Edits to a minibinder against Quercus glucan endo-1,3-beta-D-glucosidase

The binder covered a largely hydrophobic helix and neighbouring loops on glucan endo-1,3-beta-D-glucosidase from Quercus. All structures and effects on binding were computed, and none was measured.

Target sequence: MKNIQTAVYNASLGKKIKVSTPINQAAFAEFYPPSKGSFTSEYQLCLDPIIGFLVTYKYPLLVNMYPYLSYIGDTKDIRLEYALFTSPSIIVQDGELGYQNIFYAILDAFYSALEKANGGSLKIVVSETGWPSEGGRATIFEYASLYNKNLIKHVQKGTPKKPNGPIET

Starting binder, 83 residues: SNMSPAERADYDRALANARRKMRKYSNRLLESLGEGGLDRLLRTFDTMMGEVQSPRARRMVQMMRDIFKATLEHVVREAARRQ

The two are predicted to dock like this:
């Protein structure tokens, strides 16, 4: 029963996003703190020619980001308020940069990884993100609604590493 | 890192071929996208994947294809939007 409802939900989410890319958080060898962001050697072999093309022609890199999957994957160390944009304070300190939400942290980890892969000039477009409203752990309508509301607000700004917004989604 | 020498050779060959195709078609992309250039590139990747021996290398070439497809679709849409 849940698998059918989850499949319908995922199909509906996919229809909202016209462009989807397999570049996601699985690409990271390291992502904590964000300044240590780096791609795995295997991913970088795939990405190097693409990064070269994008740098030459000044096009953005498309990534998919799901704070929900980060939270579910490490509920011991990742607080729900960090993933839902509701922390009143900095959760992660990275040198002089402070992170109150994991969306900014993941995005800046991608920027750090790009710098190490000769793609430091690239901008990032977040082509997929979201929070499930049912069908799994911590998947209720309230959390999904809160995530989406706070996401819209936060993409109007920049991140700690890239403070000049907005973030294109 | 845990690949045999034979697997590594196949892997390197598949990736070198994929990188060469990407470079070839990216230089033509802005000139020929409205004429099915993306479709031709994707068919080239599909043909190449049929020749790759290693399942691991095939997954990597598939990933490169899918990343490049998403990138080029976005580029084409952004170019059309600016018109």
């Amino acid at each position: 029963m849940k698998n059918i409802q989850t499949a319908v939900y995922n199909a509906s989410l996919g229809k909202k996003i016209k462009v989807s890319t397999p570049i996601n958080q699985a690409a990271f060898a390291e992502f904590y703190p964000p300044s240590k962001g780096s791609f795995t050697s295997e991913y970088q072999l795939c990405l190097d020619p693409i990064i070269g093309f994008l740098v030459t022609y000044k096009y953005p890199l498309l990534v998919n980001m799901y704070p929900y999957l980060s939270y579910i994957g490490d509920t011991k160390d990742i607080r729900l308020e960090y993933a839902l944009f509701t922390s009143p304070s900095i959760i992660v300190q990275d040198g002089e940069l402070g992170y109150q939400n994991i969306f900014y942290a993941i995005l800046d980890a991608f920027y750090s990884a790009l710098e190490k892969a000769n793609g430091g000039s690239l901008k990032i477009v977040v082509s997929e993100t979201g929070w499930p409203s049912e069908g799994g752990r911590a998947t209720i309508f309230e959390y999904a609604s809160l995530y989406n509301k706070n996401l819209i607000k936060h993409v109007q700004k920049g991140t700690p590493k890239k403070p000049n917004g907005p973030i294109e989604t | 890192s845990n690949m045999s020498p034979a697997e590594r050779a196949d892997y390197d060959r598949a990736l070198a071929n994929a990188r060469r195709k990407m470079r070839k078609y990216s230089n033509r992309l802005l000139e020929s996208l409205g004429e099915g250039g993306l479709d031709r590139l994707l068919r080239t990747f599909d043909t190449m994947m049929g020749e790759v021996q290693s399942p691991r290398a095939r997954r990597m070439v598939q990933m490169m294809r899918d990343i490049f497809k998403a990138t080029l679709e976005h580029v084409v849409r952004e170019a059309a939007r600016r018109q």

The binder's first helix ran along target Leu45, Pro49 and Phe53. Its third helix covered target Cys46 and Ile50 and the loops around Pro22 and Tyr59. Each step edited the best binder so far, called the baseline.

With S26Q/M63K, predicted affinity fell sharply. Binder Ser26 had touched target Phe53, and binder Met63 had rested on target Tyr43 and Cys46. The variant had no reliable pose, though a charge in that nonpolar patch may have been costly.

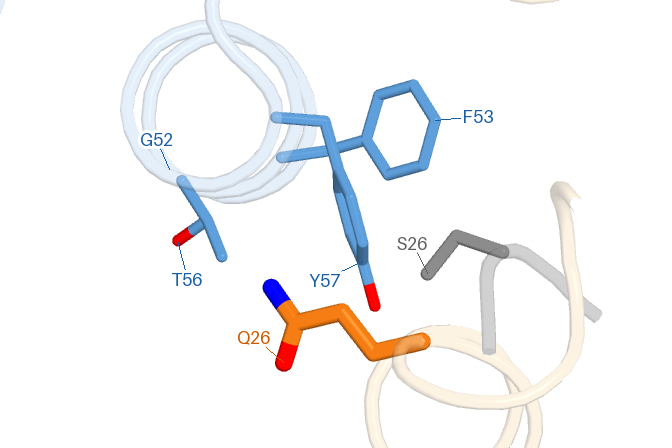
S26Q near target Phe53 and Tyr57, with the old side chain gray, the new one orange and target residues blue. Dashes in these pictures mark polar contacts in a single prediction; a bond that most other predictions lack is treated as absent in the text.

When the binder took on L15F/G34R, the result was a predicted improvement in binding. In the first helix, Phe15 kept leucine's contact with target Leu45 and added Ser41, plausibly through its broader ring. Binder Arg34 grazed target Tyr57, where glycine had made no steady contact. The pose shifted, and binder Arg19 lost its hydrogen bond to the target backbone. Both edits entered the baseline.

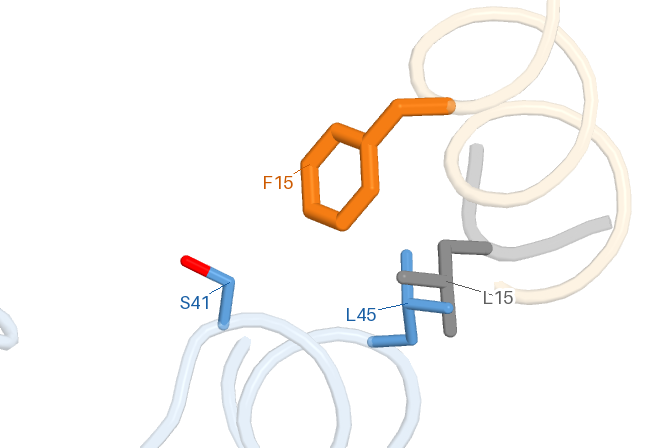
L15F beside target Ser41 and Leu45, with the old binder laid onto the new pose.

The modelled affinity of the F68W/H74N variant came out about even with the baseline. In the third helix, Trp68 added target Pro49 to the Ile50 and Phe53 that phenylalanine had covered. The shorter binder Asn74 kept target Leu62 but lost Val125 and the hydrogen bond to Glu168. Gains and losses may have cancelled in the shifted pose, and neither edit was kept.

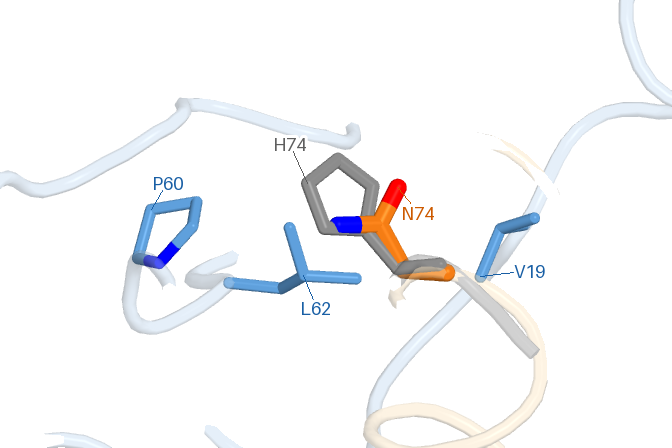
H74N near target Val19, Pro60 and Leu62, with the old binder laid onto the new pose.

For the S26V/K69A variant, predicted affinity improved. Binder position 26 still touched target Pro49, and position 69 still touched target Val19. Valine probably suited the nonpolar proline ring better than serine, while alanine removed a charge beside a hydrophobic residue. Binder Leu33, Arg34 and Leu38 also reached target Val8, Ile4 and Ile17, respectively. The pair was carried forward.

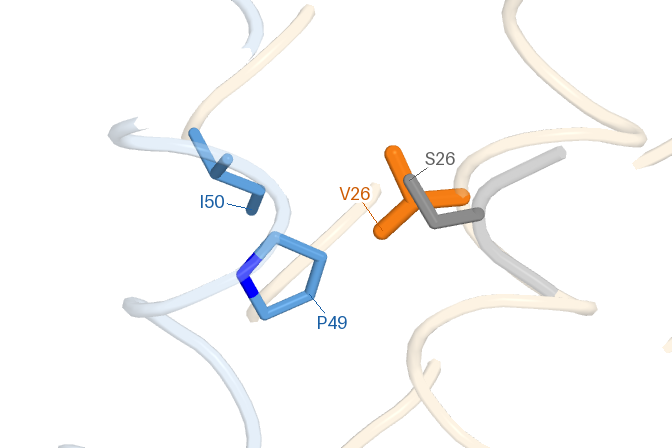
S26V beside target Pro49 and Ile50, with the old binder laid onto the new pose.

D39Q/I67V brought a predicted decline from the baseline. In the second helix, neutral Gln39 lost aspartate's salt bridge to target Lys15. Binder Val67 met the same target residues as isoleucine, Pro22, Ile23 and Ile50, but with less bulk. The missing charge or looser packing could have been responsible.

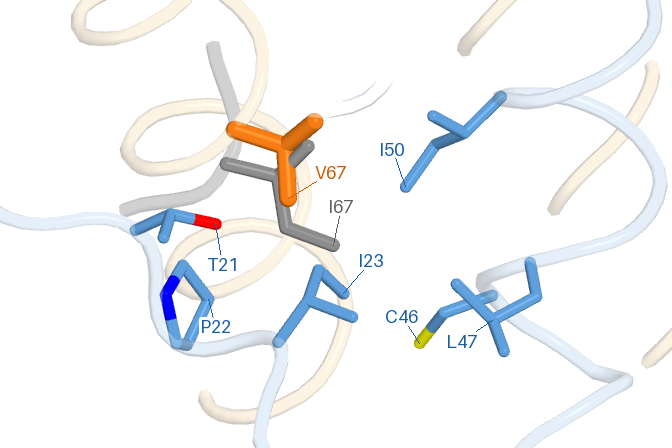
I67V among target Pro22, Ile23 and Ile50.

With I67L/F68A, computed affinity dropped steeply, and the model could not place the binder with confidence. Leucine changed the branching of the side chain lodged among target Pro22, Ile23 and Ile50, while alanine removed the ring that had lain on target Phe53. Together they probably undermined the hydrophobic centre of the interface.

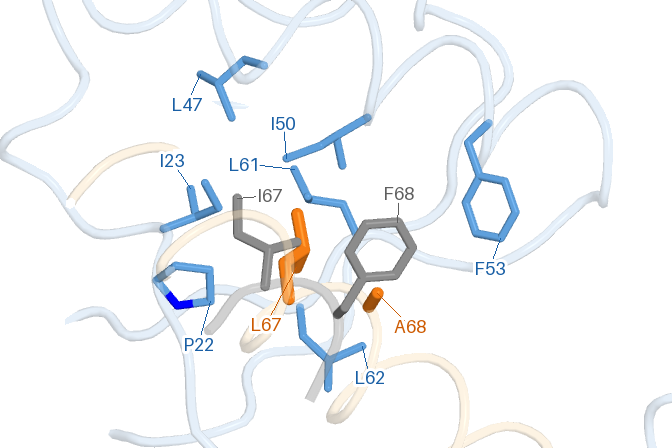
I67L/F68A near target Pro22, Ile23, Ile50 and Phe53.

Giving the binder M63R/D66E led to a large predicted loss of binding. Binder Arg63 traded methionine's packing on target Pro22, Tyr43 and Cys46 for hydrogen bonds to the backbone of Thr21 and Pro22. Binder Glu66 kept target Val19, left Pro22 and formed a backbone hydrogen bond with Thr21 as the pose moved. The new polar bonds apparently did not repay the lost packing.

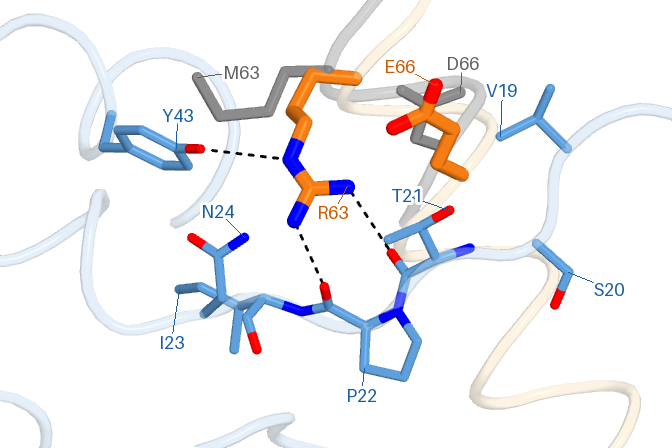
M63R/D66E near target Val19, Thr21, Pro22 and Tyr43.

The predicted affinity of the V26A/M64K variant came out far behind the baseline, with no dependable pose. Alanine shortened the side chain facing target Pro49. Lysine replaced a methionine that had lain on target Cys46 and Ile50, where a charge would probably have found no partner.

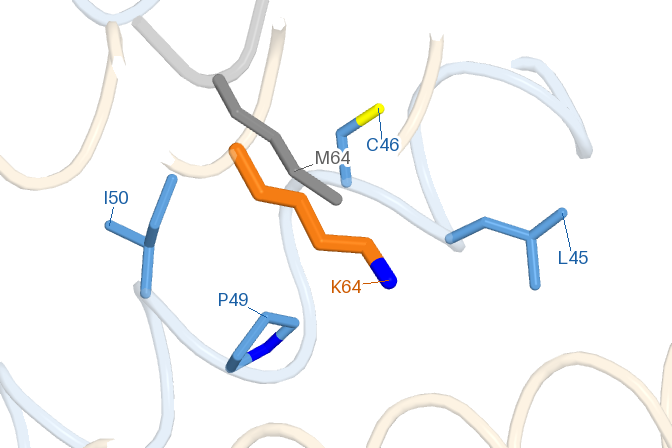
M64K near target Cys46, Pro49 and Ile50.

For the R34F/L38W variant, modelled affinity declined sharply. Binder Phe34 kept target Ile4 and added Asn3, and binder Trp38 stayed on target Ile17. Elsewhere, binder Arg19, Met63 and Asp66 lost target Leu45, Pro22 and Val19, respectively. Bulky rings at the edge may have disturbed the more central packing.

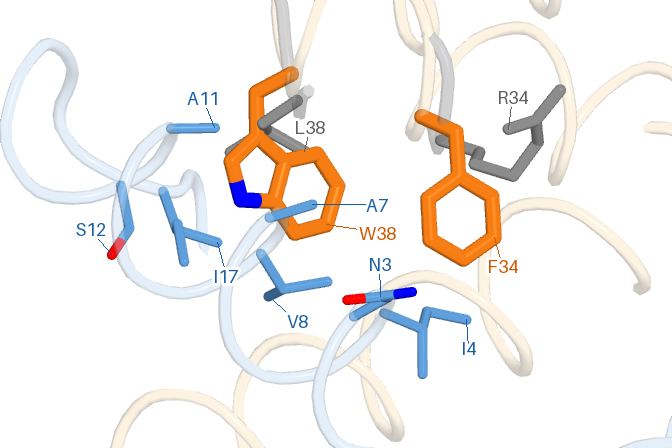
R34F/L38W near target Asn3, Ile4 and Ile17.

R19K/A69R registered a computed decline from the baseline. Binder Lys19 preserved arginine's salt bridge to target Asp48 but no longer rested on Leu45. Binder Arg69 still touched target Val19, yet restored a long, charged side chain there. Either change could have weakened nonpolar packing.

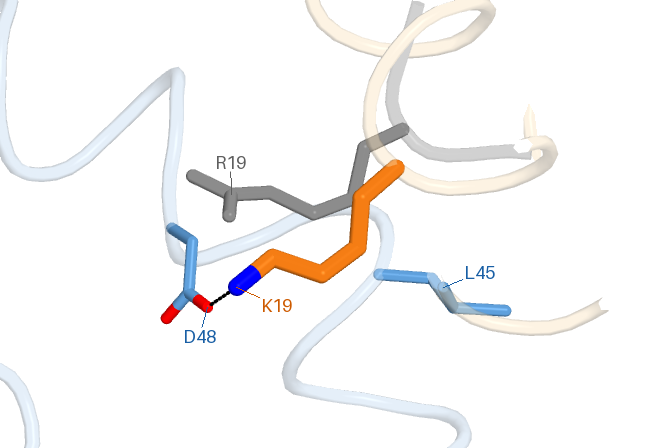
R19K beside target Leu45 and Asp48.

With R34Q/L38A, predicted affinity stayed about where it was. Binder Gln34 exchanged packing on target Ile4 for a hydrogen bond to Tyr57. Binder Ala38 left target Ile17 and only brushed Val8. These peripheral hydrophobic contacts seemed dispensable, and the baseline was unchanged.

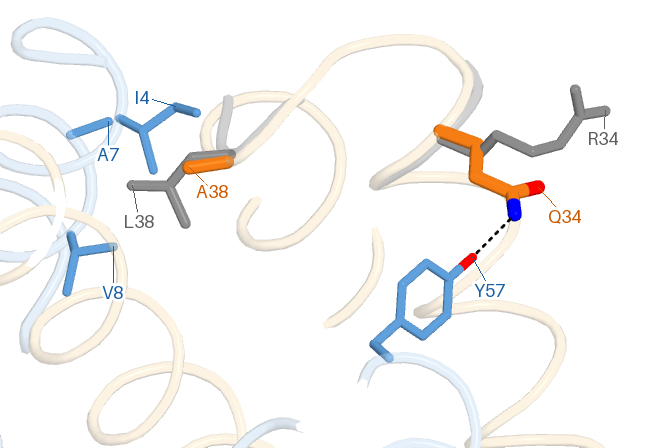
R34Q/L38A near target Ile4, Val8 and Tyr57, with the old binder laid onto the new pose.

When the binder took on R23S/F68Y, the modelled result was a large loss of binding. Binder Ser23 gave up only a marginal contact with target Pro49. Binder Tyr68 left target Phe53, settled on Cys46 and Ile50, and hydrogen-bonded to the Cys46 backbone, while binder Met64 lost target Ile50. Since tryptophan had been tolerated at 68, the hydroxyl was a likelier problem than size.

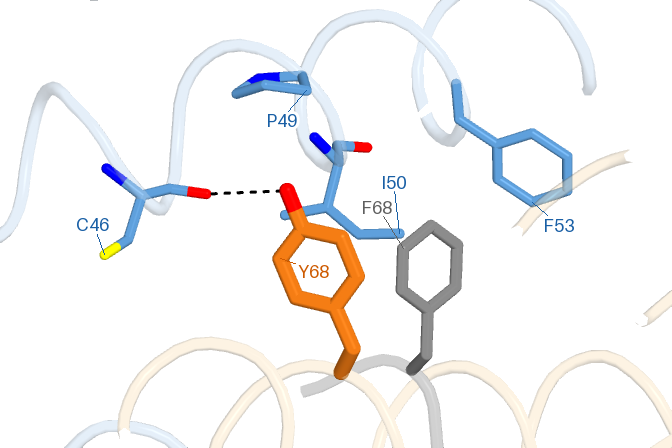
F68Y among target Cys46, Pro49, Ile50 and Phe53.

The computed affinity of the M22L/V26F variant came out roughly level with the baseline. Binder Leu22 added target Cys46 to Leu45, and binder Phe26 spread from target Pro49 onto Ile50 and Phe53. However, binder Met63 and Met64 lost target Pro22 and Cys46, respectively, so packing seemed to be redistributed without net gain. The edits were dropped.

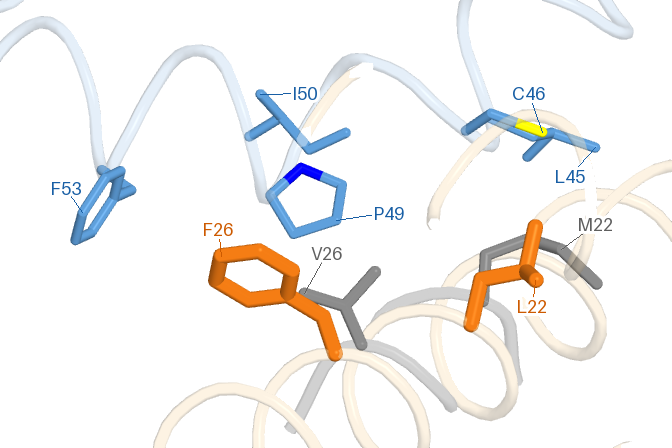
M22L/V26F along target Leu45, Cys46, Pro49, Ile50 and Phe53.

For the F68L/V75L variant, predicted affinity held about steady. Binder Leu68 kept target Phe53 and added Ile50, suggesting that an aromatic ring was not essential. Binder Leu75 rested on target Tyr59 as valine had. The baseline was retained.

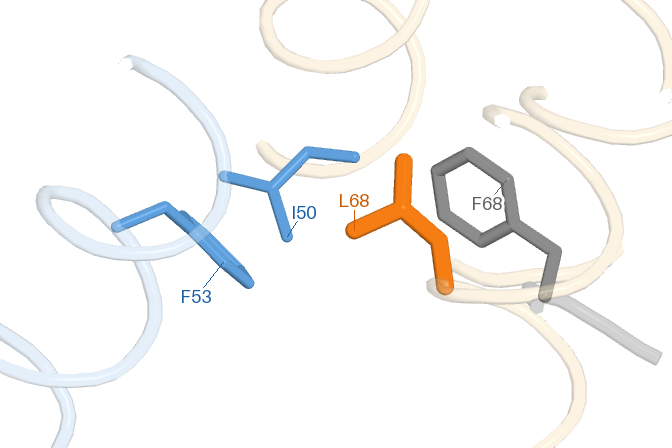
F68L beside target Ile50 and Phe53.

D66S/H74Q brought a steep predicted decline, leaving no trustworthy pose. Binder Asp66 had lain against target Val19 and Pro22. Binder His74 had touched target Pro60, Leu62 and Val125 and hydrogen-bonded to Glu168. Asparagine had been tolerated at 74 on an earlier baseline, so losing histidine was not a sufficient explanation.

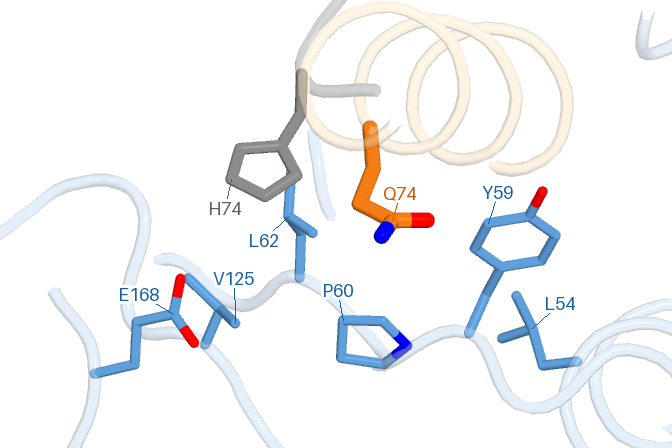
H74Q near target Pro60, Leu62, Val125 and Glu168.

With A18G/A70V, modelled affinity fell. Binder Gly18 nearly lost alanine's contact with target Leu45, and glycine also tends to destabilise helices. Binder Val70 spread from target Thr21 onto Ser20, Pro22 and Leu62, but binder His74 lost its bond to target Glu168. The branched side chain may have crowded the loop.

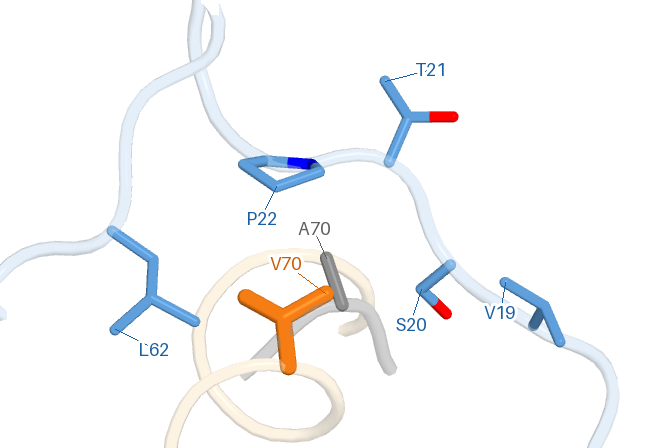
A70V near target Ser20, Thr21, Pro22 and Leu62.

Giving the binder R40L/L72M produced a predicted improvement in binding. Binder position 40, in the second helix, made no steady target contact before or after. Binder Met72 gave up leucine's packing on target Val8 and just grazed Tyr59, while binder Arg34 gained a hydrogen bond to target Tyr57. These contacts did not clearly explain the gain. Both edits were kept.

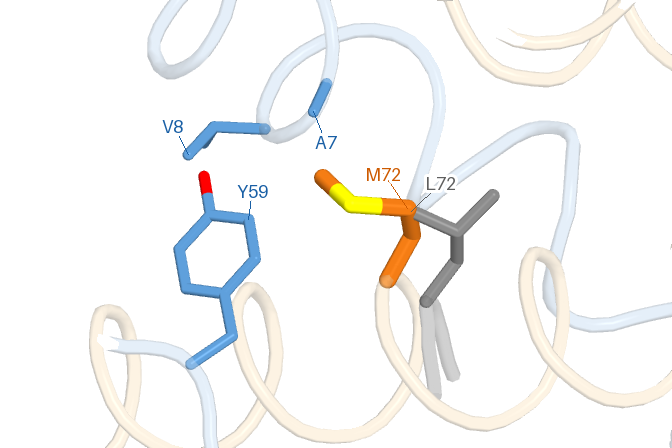
L72M near target Ala7, Val8 and Tyr59.

The best design carried L15F/S26V/G34R/R40L/K69A/L72M. It had a confidently modelled interface and was predicted to bind far better than the start.

Final binder: SNMSPAERADYDRAFANARRKMRKYVNRLLESLREGGLDLLLRTFDTMMGEVQSPRARRMVQMMRDIFAATMEHVVREAARRQ

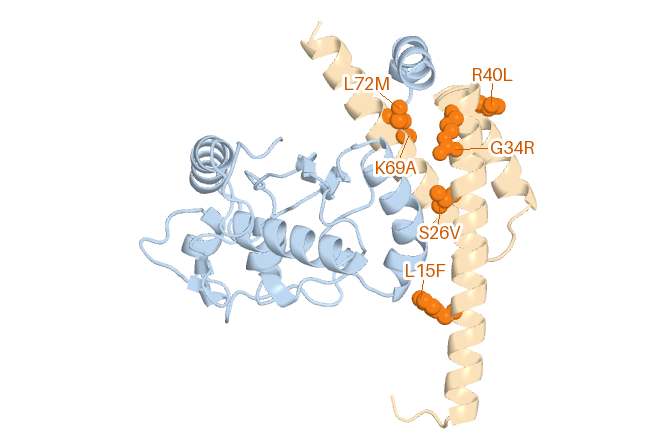
The final complex, with the target pale blue, the binder pale orange and side chains that differ from the start as orange spheres.

Because edits came in pairs, preferences at single positions remained inferences. The predictions favored a hydrophobic centre, with binder Met63, Met64 and Ile67 covering target Pro22, Ile23, Tyr43, Cys46 and Ile50. Binder position 68 suited a sizeable nonpolar side chain facing target Ile50 and Phe53, whether phenylalanine, leucine or tryptophan. On the binder's first helix, they favored Phe15, Ala18 and Arg19 over target Leu45, and valine or phenylalanine at 26 over target Pro49. Small residues suited binder positions 69 and 70 against the target loop at Val19 to Thr21. Polar bonds lay around the rim, where binder Arg34, Arg59 and His74 met target Tyr57, Glu42 and Glu168, respectively.

The predictions argued against a positive charge at binder 63 or 64, reshaping Ile67, alanine or tyrosine at 68, and bulky rings at 34 and 38 together. Both variants that replaced binder Asp66 also fared much worse. Extra hydrogen bonds or a wider footprint brought no predicted benefit when central packing was given up in exchange.